Binder variants against a halobacterial DUF2249 protein

The target is a DUF2249 domain-containing protein from Halobacteria.

Target sequence: MQSPETVVDGTNAPSDRPRTVIDVRSLGPPEPLKNTLEKLVELPDETVLVQRNDRVPQFLFPKLEDRGYAYETVEGGEASDDSEGRSPSSGRTQSGDEVVTVIWRP

Starting minibinder: SFFMAKLKIRKLIKKAKRLVKKAKKVDKKKAAEWQELVEDAVNLFKKVKKAEKKEGNDEVANQYNQFITYLQGVIKILEAIIAQ

Predicted starting complex, target first:
Amino acid sequence: MQSPETVVDGTNAPSDRPRTVIDVRSLGPPEPLKNTLEKLVELPDETVLVQRNDRVPQFLFPKLEDRGYAYETVEGGEASDDSEGRSPSSGRTQSGDEVVTVIWRP
Amino acid sequence: SFFMAKLKIRKLIKKAKRLVKKAKKVDKKKAAEWQELVEDAVNLFKKVKKAEKKEGNDEVANQYNQFITYLQGVIKILEAIIAQ
Repeated sequence: MQSPETVVDGTNAPSDRPRTVIDVRSLGPPEPLKNTLEKLVELPDETVLVQRNDRVPQFLFPKLEDRGYAYETVEGGEASDDSEGRSPSSGRTQSGDEVVTVIWRP
Repeated sequence: SFFMAKLKIRKLIKKAKRLVKKAKKVDKKKAAEWQELVEDAVNLFKKVKKAEKKEGNDEVANQYNQFITYLQGVIKILEAIIAQ
């Protein structure tokens, strides 16, 4: 599968900056939100943060906007994949377990 | 279906707000961090309810389920603060 860092190249994020990946899929709400915000405080402003999640991080977006970050979320390309629901089937529907959010300072 | 989900979310918000007040008596700084998350959920819930009238049912159902799990997680942390 496409590496989470390579997802940056398909977004409006600056492609020539350092990239750091965090994976919050093993964390239960609201820990993904707190983990991501804490990481952003640690990182230099030029670093692009790539968050791997198992869902769209809807609670994160207002916090990013308030802090002056740009972001773009890339889902597994599924509008609605009824054949998978919660199923751990093989193939691209496993990308329903992968939602990548690219976060950067404009 | 959405009526029951929205009712549960409202009850969880009410509980979370009460727990924030109690948690502030124990650890004001830590409680304030979690209060912000409760307020964010309230504001986002208003937006999702507005969007319900214009969006597909599957997307809204998923969003409401995310609210339930999010608020339950926040409540669990607030209870831990109160118990320390």

All structures and outcomes here are computed predictions, not laboratory measurements.

1. What happens when the binder carries lysine in place of Gln63 and phenylalanine in place of Tyr70, both on helix 3? Prediction: Computed binding goes down sharply. In the starting design, Gln63 grazes target Gln58, while Tyr70 rests against a nonpolar target patch of Pro29, Pro30, Leu33 and Phe59. The variant cannot be placed reliably, and neither mutation can be blamed alone.

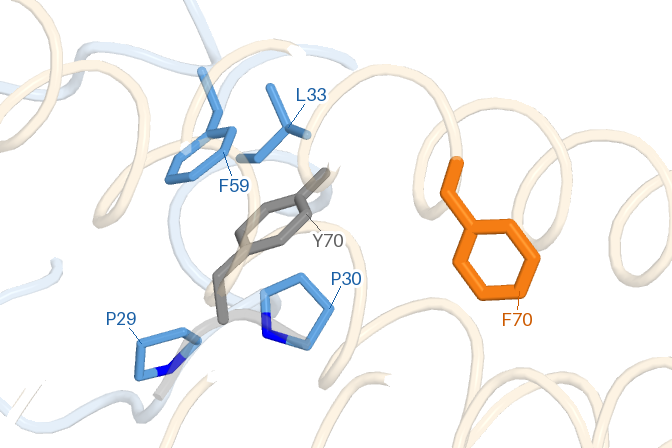
Phenylalanine (orange) in place of Tyr70 (gray), overlaid on the earlier pose, with target Pro29, Pro30, Leu33 and Phe59 in blue. Each close-up shows one of several predicted models, with close polar atoms joined by dashes; the description keeps to bonds found in a majority of the models.

2. How does isoleucine in place of Gly73, on helix 3, fare? Prediction: The calculation strongly disfavors it. Gly73 lies just within reach of target Pro29 and Pro30, and the variant has no dependable bound arrangement. A branched side chain probably crowds these rigid rings.

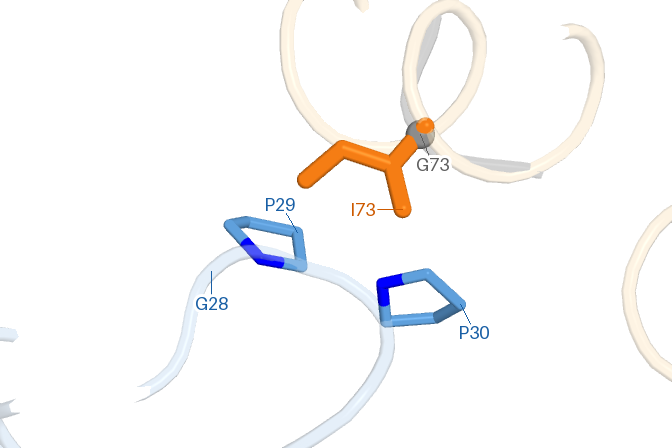
Isoleucine in place of Gly73, overlaid on the earlier pose, with target Gly28, Pro29 and Pro30.

3. What about tryptophan in place of Tyr70? Prediction: This variant is expected to be a much weaker binder. Its position on the target becomes uncertain, perhaps because the double ring is too bulky for the patch that tyrosine covers.

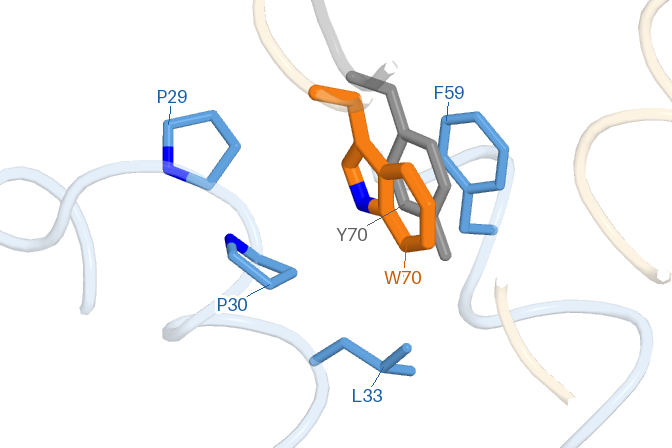
Tryptophan in place of Tyr70, with target Pro29, Pro30, Leu33 and Phe59.

4. What does tyrosine in place of Trp34 do on helix 2? Prediction: The modelled interface improves greatly, making this the current lead. Tryptophan leans on target Pro30 and Lys34. Tyrosine leaves Pro30 but stays against Lys34 and hydrogen-bonds to it, while binder Glu33 loses its salt bridge to that lysine. A smaller ring with a hydroxyl may better suit this charged neighbor.

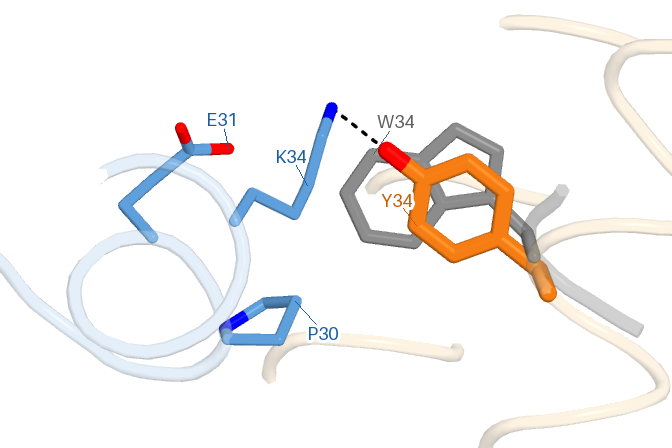
Tyrosine in place of Trp34, with target Pro30, Glu31 and Lys34.

5. What follows from phenylalanine in place of Leu44 on helix 2 and glutamate in place of Ile77 on helix 3? Prediction: The pair is predicted to diminish binding severely. In the current lead, Leu44 meets target Gln58 and Phe59, and Ile77 meets target Pro30. No trustworthy complex emerges; extra bulk at one site or charge at the other could be responsible.

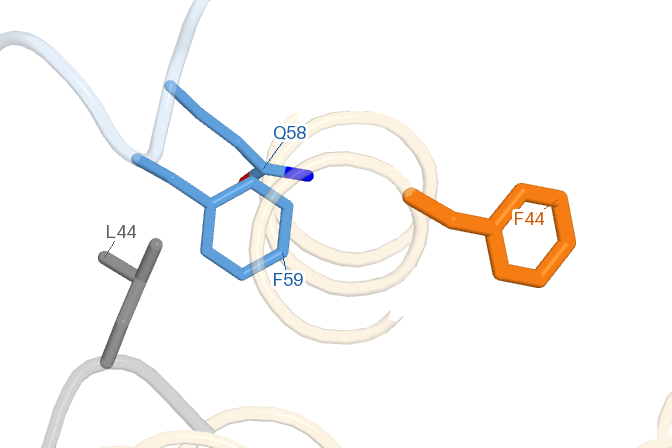
Phenylalanine in place of Leu44, overlaid on the earlier pose, with target Gln58 and Phe59.

6. How does the binder respond to arginine in place of Asp40 on helix 2 and tyrosine in place of Phe67 on helix 3? Prediction: Computed binding drops steeply. Asp40 forms a salt bridge with target Lys63, and Phe67 lies against target Phe59. The variant's placement is unreliable. Arginine may repel the lysine, though the added hydroxyl could also matter.

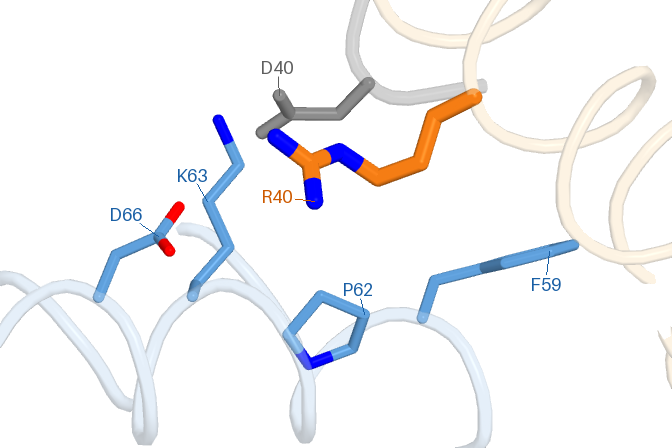
Arginine in place of Asp40, with target Phe59, Pro62, Lys63 and Asp66.

7. What comes of aspartate in place of Glu59 and valine in place of Tyr70, both on helix 3? Prediction: The modelled interface deteriorates badly. Neither acid at binder position 59 holds a consistent target contact. Valine keeps target Pro29 and Phe59 but misses Pro30 and Leu33, suggesting it is too small for the patch. Other contacts shift too: binder Val74 leaves target Pro30, while binder Glu33 regains its salt bridge.

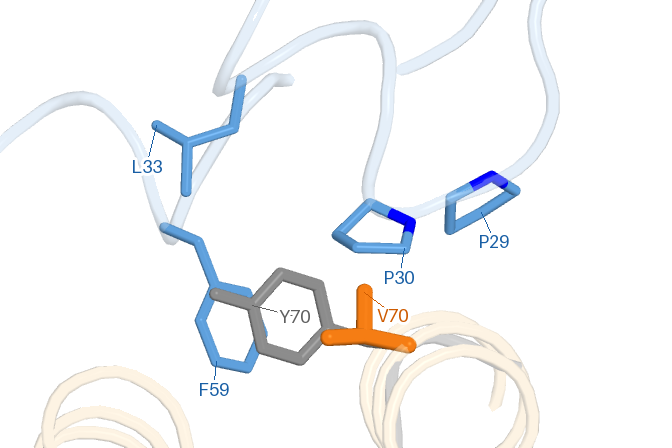
Valine in place of Tyr70, with target Pro29, Pro30, Leu33 and Phe59.

8. What if the binder has threonine in place of Leu44 and, on helix 3, aspartate in place of Val74? Prediction: Far weaker binding is expected. The original side chains offer nonpolar surfaces to target Phe59 and Pro30, respectively. Polar replacements plausibly suit those rings poorly, but the variant docks too uncertainly to show its contacts.

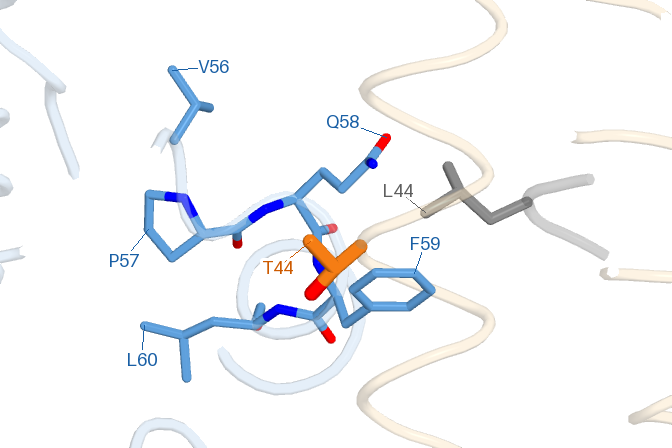
Threonine in place of Leu44, overlaid on the earlier pose, with target Val56 through Leu60.

9. How does isoleucine in place of Leu44 compare? Prediction: It is heavily disfavored by the calculation. Isoleucine retains target Phe59 but trades Gln58 for Pro62. Branching nearer the backbone may alter the fit, although this modest shift hardly explains so large an effect.

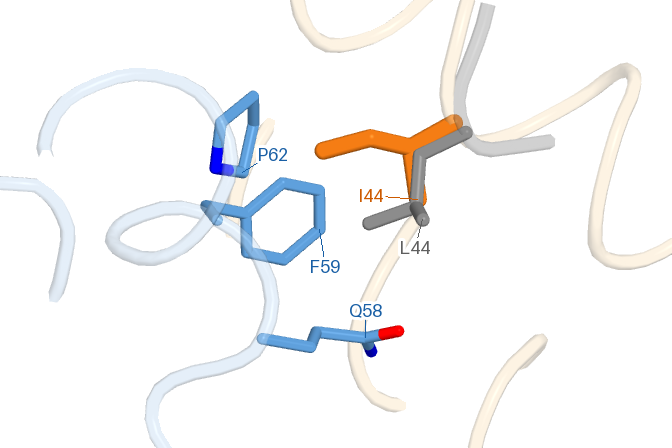
Isoleucine in place of Leu44, with target Gln58, Phe59 and Pro62.

10. What is the effect of glutamate in place of Gln63 and leucine in place of Tyr70? Prediction: Computed binding goes down. Glutamate sits more closely against target Gln58, with a backbone hydrogen bond, and binder Gln66 gains a hydrogen bond to the backbone of target Val56. Leucine keeps the target's Pro29, Pro30 and Phe59 but loses Leu33. Incomplete coverage of the patch may outweigh the gains.

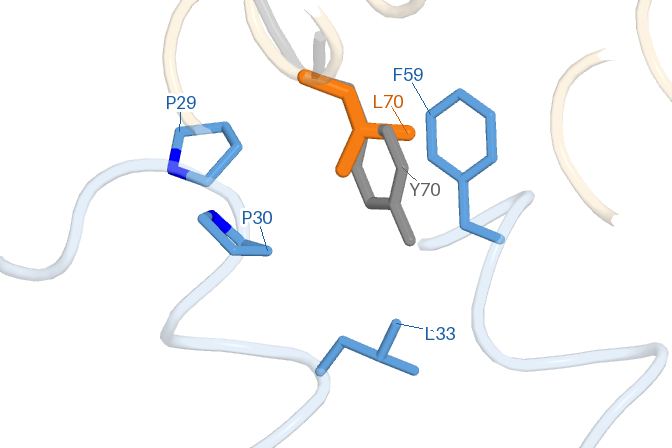
Leucine in place of Tyr70, with target Pro29, Pro30, Leu33 and Phe59.

11. And serine in place of Leu44, together with tyrosine in place of Val74? Prediction: The modelled interface deteriorates greatly. No convincing bound position remains. Serine may be too small and polar to replace leucine against target Phe59, and tyrosine may be too large for valine's spot on target Pro30.

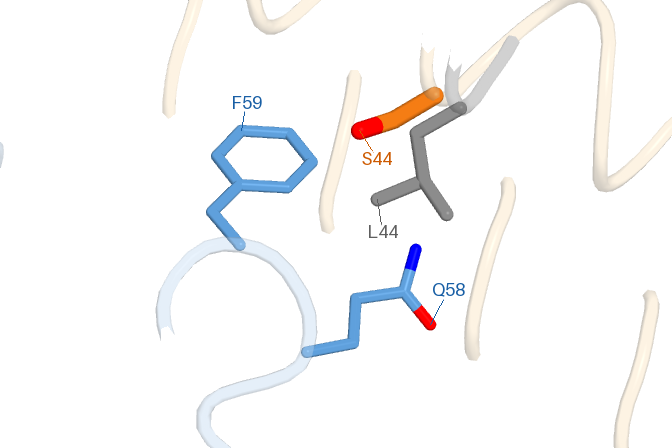
Serine in place of Leu44, with target Gln58 and Phe59.

12. What do aspartate in place of Thr69 and phenylalanine in place of Tyr70 do on helix 3? Prediction: Together they are predicted to boost binding, and both join Tyr34 in the current lead. Threonine only brushes target Pro29 and Arg55, whereas aspartate forms a salt bridge with Arg55. Phenylalanine covers the same patch as tyrosine, and binder Gln66 gains a hydrogen bond to the backbone of target Val56. The charge pairing plausibly helps, though neither mutation is tested alone.

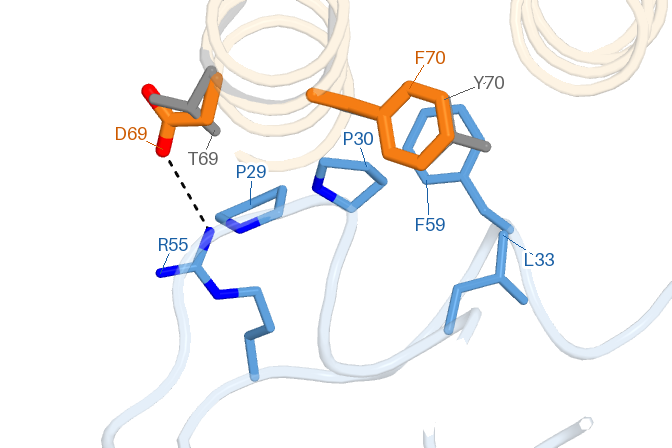
Aspartate in place of Thr69 and phenylalanine in place of Tyr70, with target Pro29, Pro30, Leu33, Arg55 and Phe59.

13. How do serine in place of Gln63 and isoleucine in place of Phe67 fare? Prediction: Computed binding goes up, and this variant becomes the current lead. Gln63, by now resting on target Gln58 with a backbone hydrogen bond, gives way to a serine that also hydrogen-bonds to Gln58. Isoleucine touches target Phe59 more lightly than phenylalanine does, but binder Asp40 and Ala41 now reach that ring, while Leu44 leaves target Gln58. The smaller side chains may let helix 2 settle against Phe59.

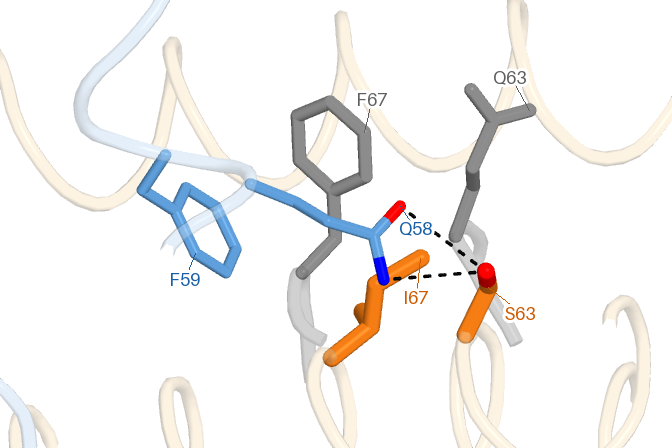
Serine in place of Gln63 and isoleucine in place of Phe67, with target Gln58 and Phe59.

14. What happens with glutamate in place of Asp69 and threonine in place of Ile77? Prediction: Computed binding is essentially unchanged, so the current lead stays. Glutamate preserves the salt bridge with target Arg55. Threonine gives up isoleucine's contact with target Pro30, but binder Tyr34 now reaches that proline, possibly compensating.

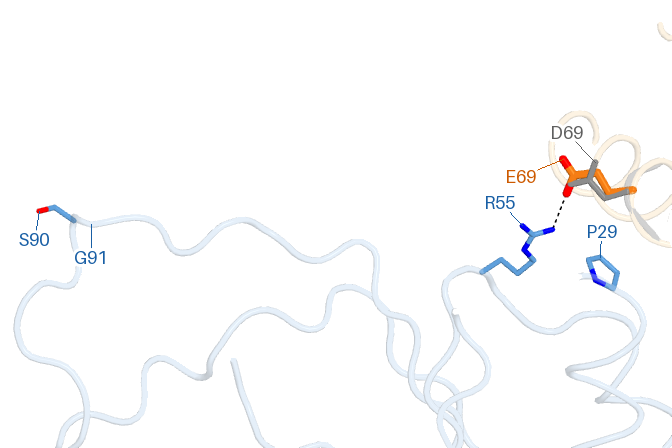
Glutamate in place of Asp69, with target Pro29, Arg55, Ser90 and Gly91.

15. What results from leucine in place of Asn62 and tyrosine in place of Ile67, both on helix 3? Prediction: The variant is expected to be a far weaker binder. Asn62 rests on target Gly91 and hydrogen-bonds to the backbone of Arg92, which nonpolar leucine merely skims. Tyrosine presses on target Phe59, while binder Asp40 and Ala41 lose that ring. Either loss could matter, and new contacts from binder Glu33 and Leu44 apparently do not compensate.

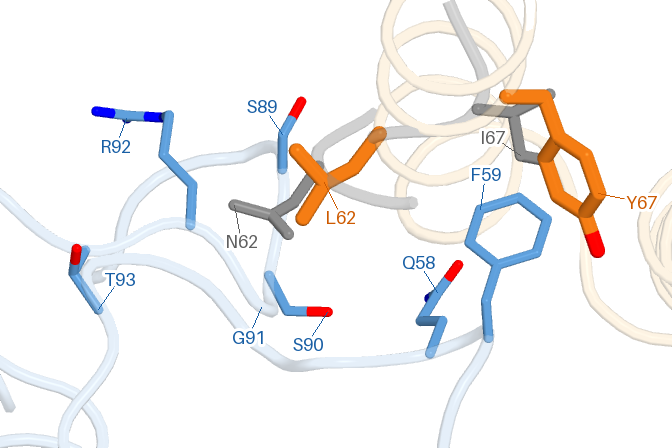
Leucine in place of Asn62 and tyrosine in place of Ile67, with target Gln58, Phe59 and Ser89 through Thr93.

16. What does phenylalanine in place of Leu44 do on its own? Prediction: The calculation disfavors it strongly. Leucine sits against target Phe59, whereas the variant finds no reliable placement. The larger, rigid ring probably does not fit there.

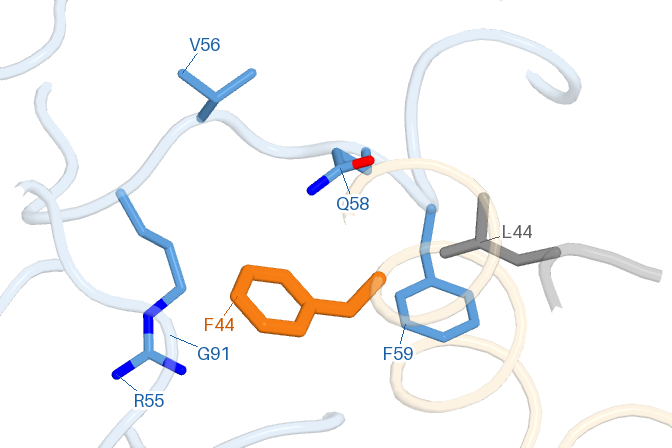
Phenylalanine in place of Leu44, overlaid on the earlier pose, with target Arg55, Val56, Gln58, Phe59 and Gly91.

The best design overall is variant 13, predicted to bind far better than the start. It carries Tyr34, Ser63, Ile67, Asp69 and Phe70.

Final sequence: SFFMAKLKIRKLIKKAKRLVKKAKKVDKKKAAEYQELVEDAVNLFKKVKKAEKKEGNDEVANSYNQIIDFLQGVIKILEAIIAQ

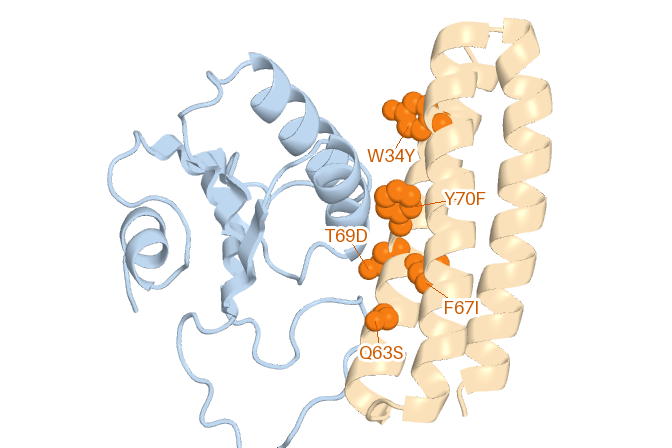
The final complex, with the target pale blue, the binder pale orange and side chains that differ from the start as orange spheres.

The predictions favor a binder that covers the target's nonpolar surface with closely sized side chains. Binder position 70 does best with a single aromatic ring spanning target Pro29, Pro30, Leu33 and Phe59. Leucine is preferred at 44, against target Phe59, and isoleucine at 67 is favored when paired with serine at 63. Binder Leu37, Val74 and Ile77 surround target Pro30, although the contact from 77 appears dispensable.

Around that core, the favored design offers polar partners: Tyr34 for target Lys34, Glu36 and Asp40 for target Lys63, and an acid at 69 for target Arg55. Binder Ser63 and Gln66 hydrogen-bond to target Gln58, while Asn62 and Gln66 engage the backbone of the target's loops.

The predictions argue most directly against isoleucine or phenylalanine at 44, tryptophan at 70 and bulk at 73. Paired mutations also caution, less conclusively, against polar residues at 44, aliphatic ones at 70, arginine at 40, leucine at 62, lysine at 63, tyrosine at 67, and charge or bulk at 74.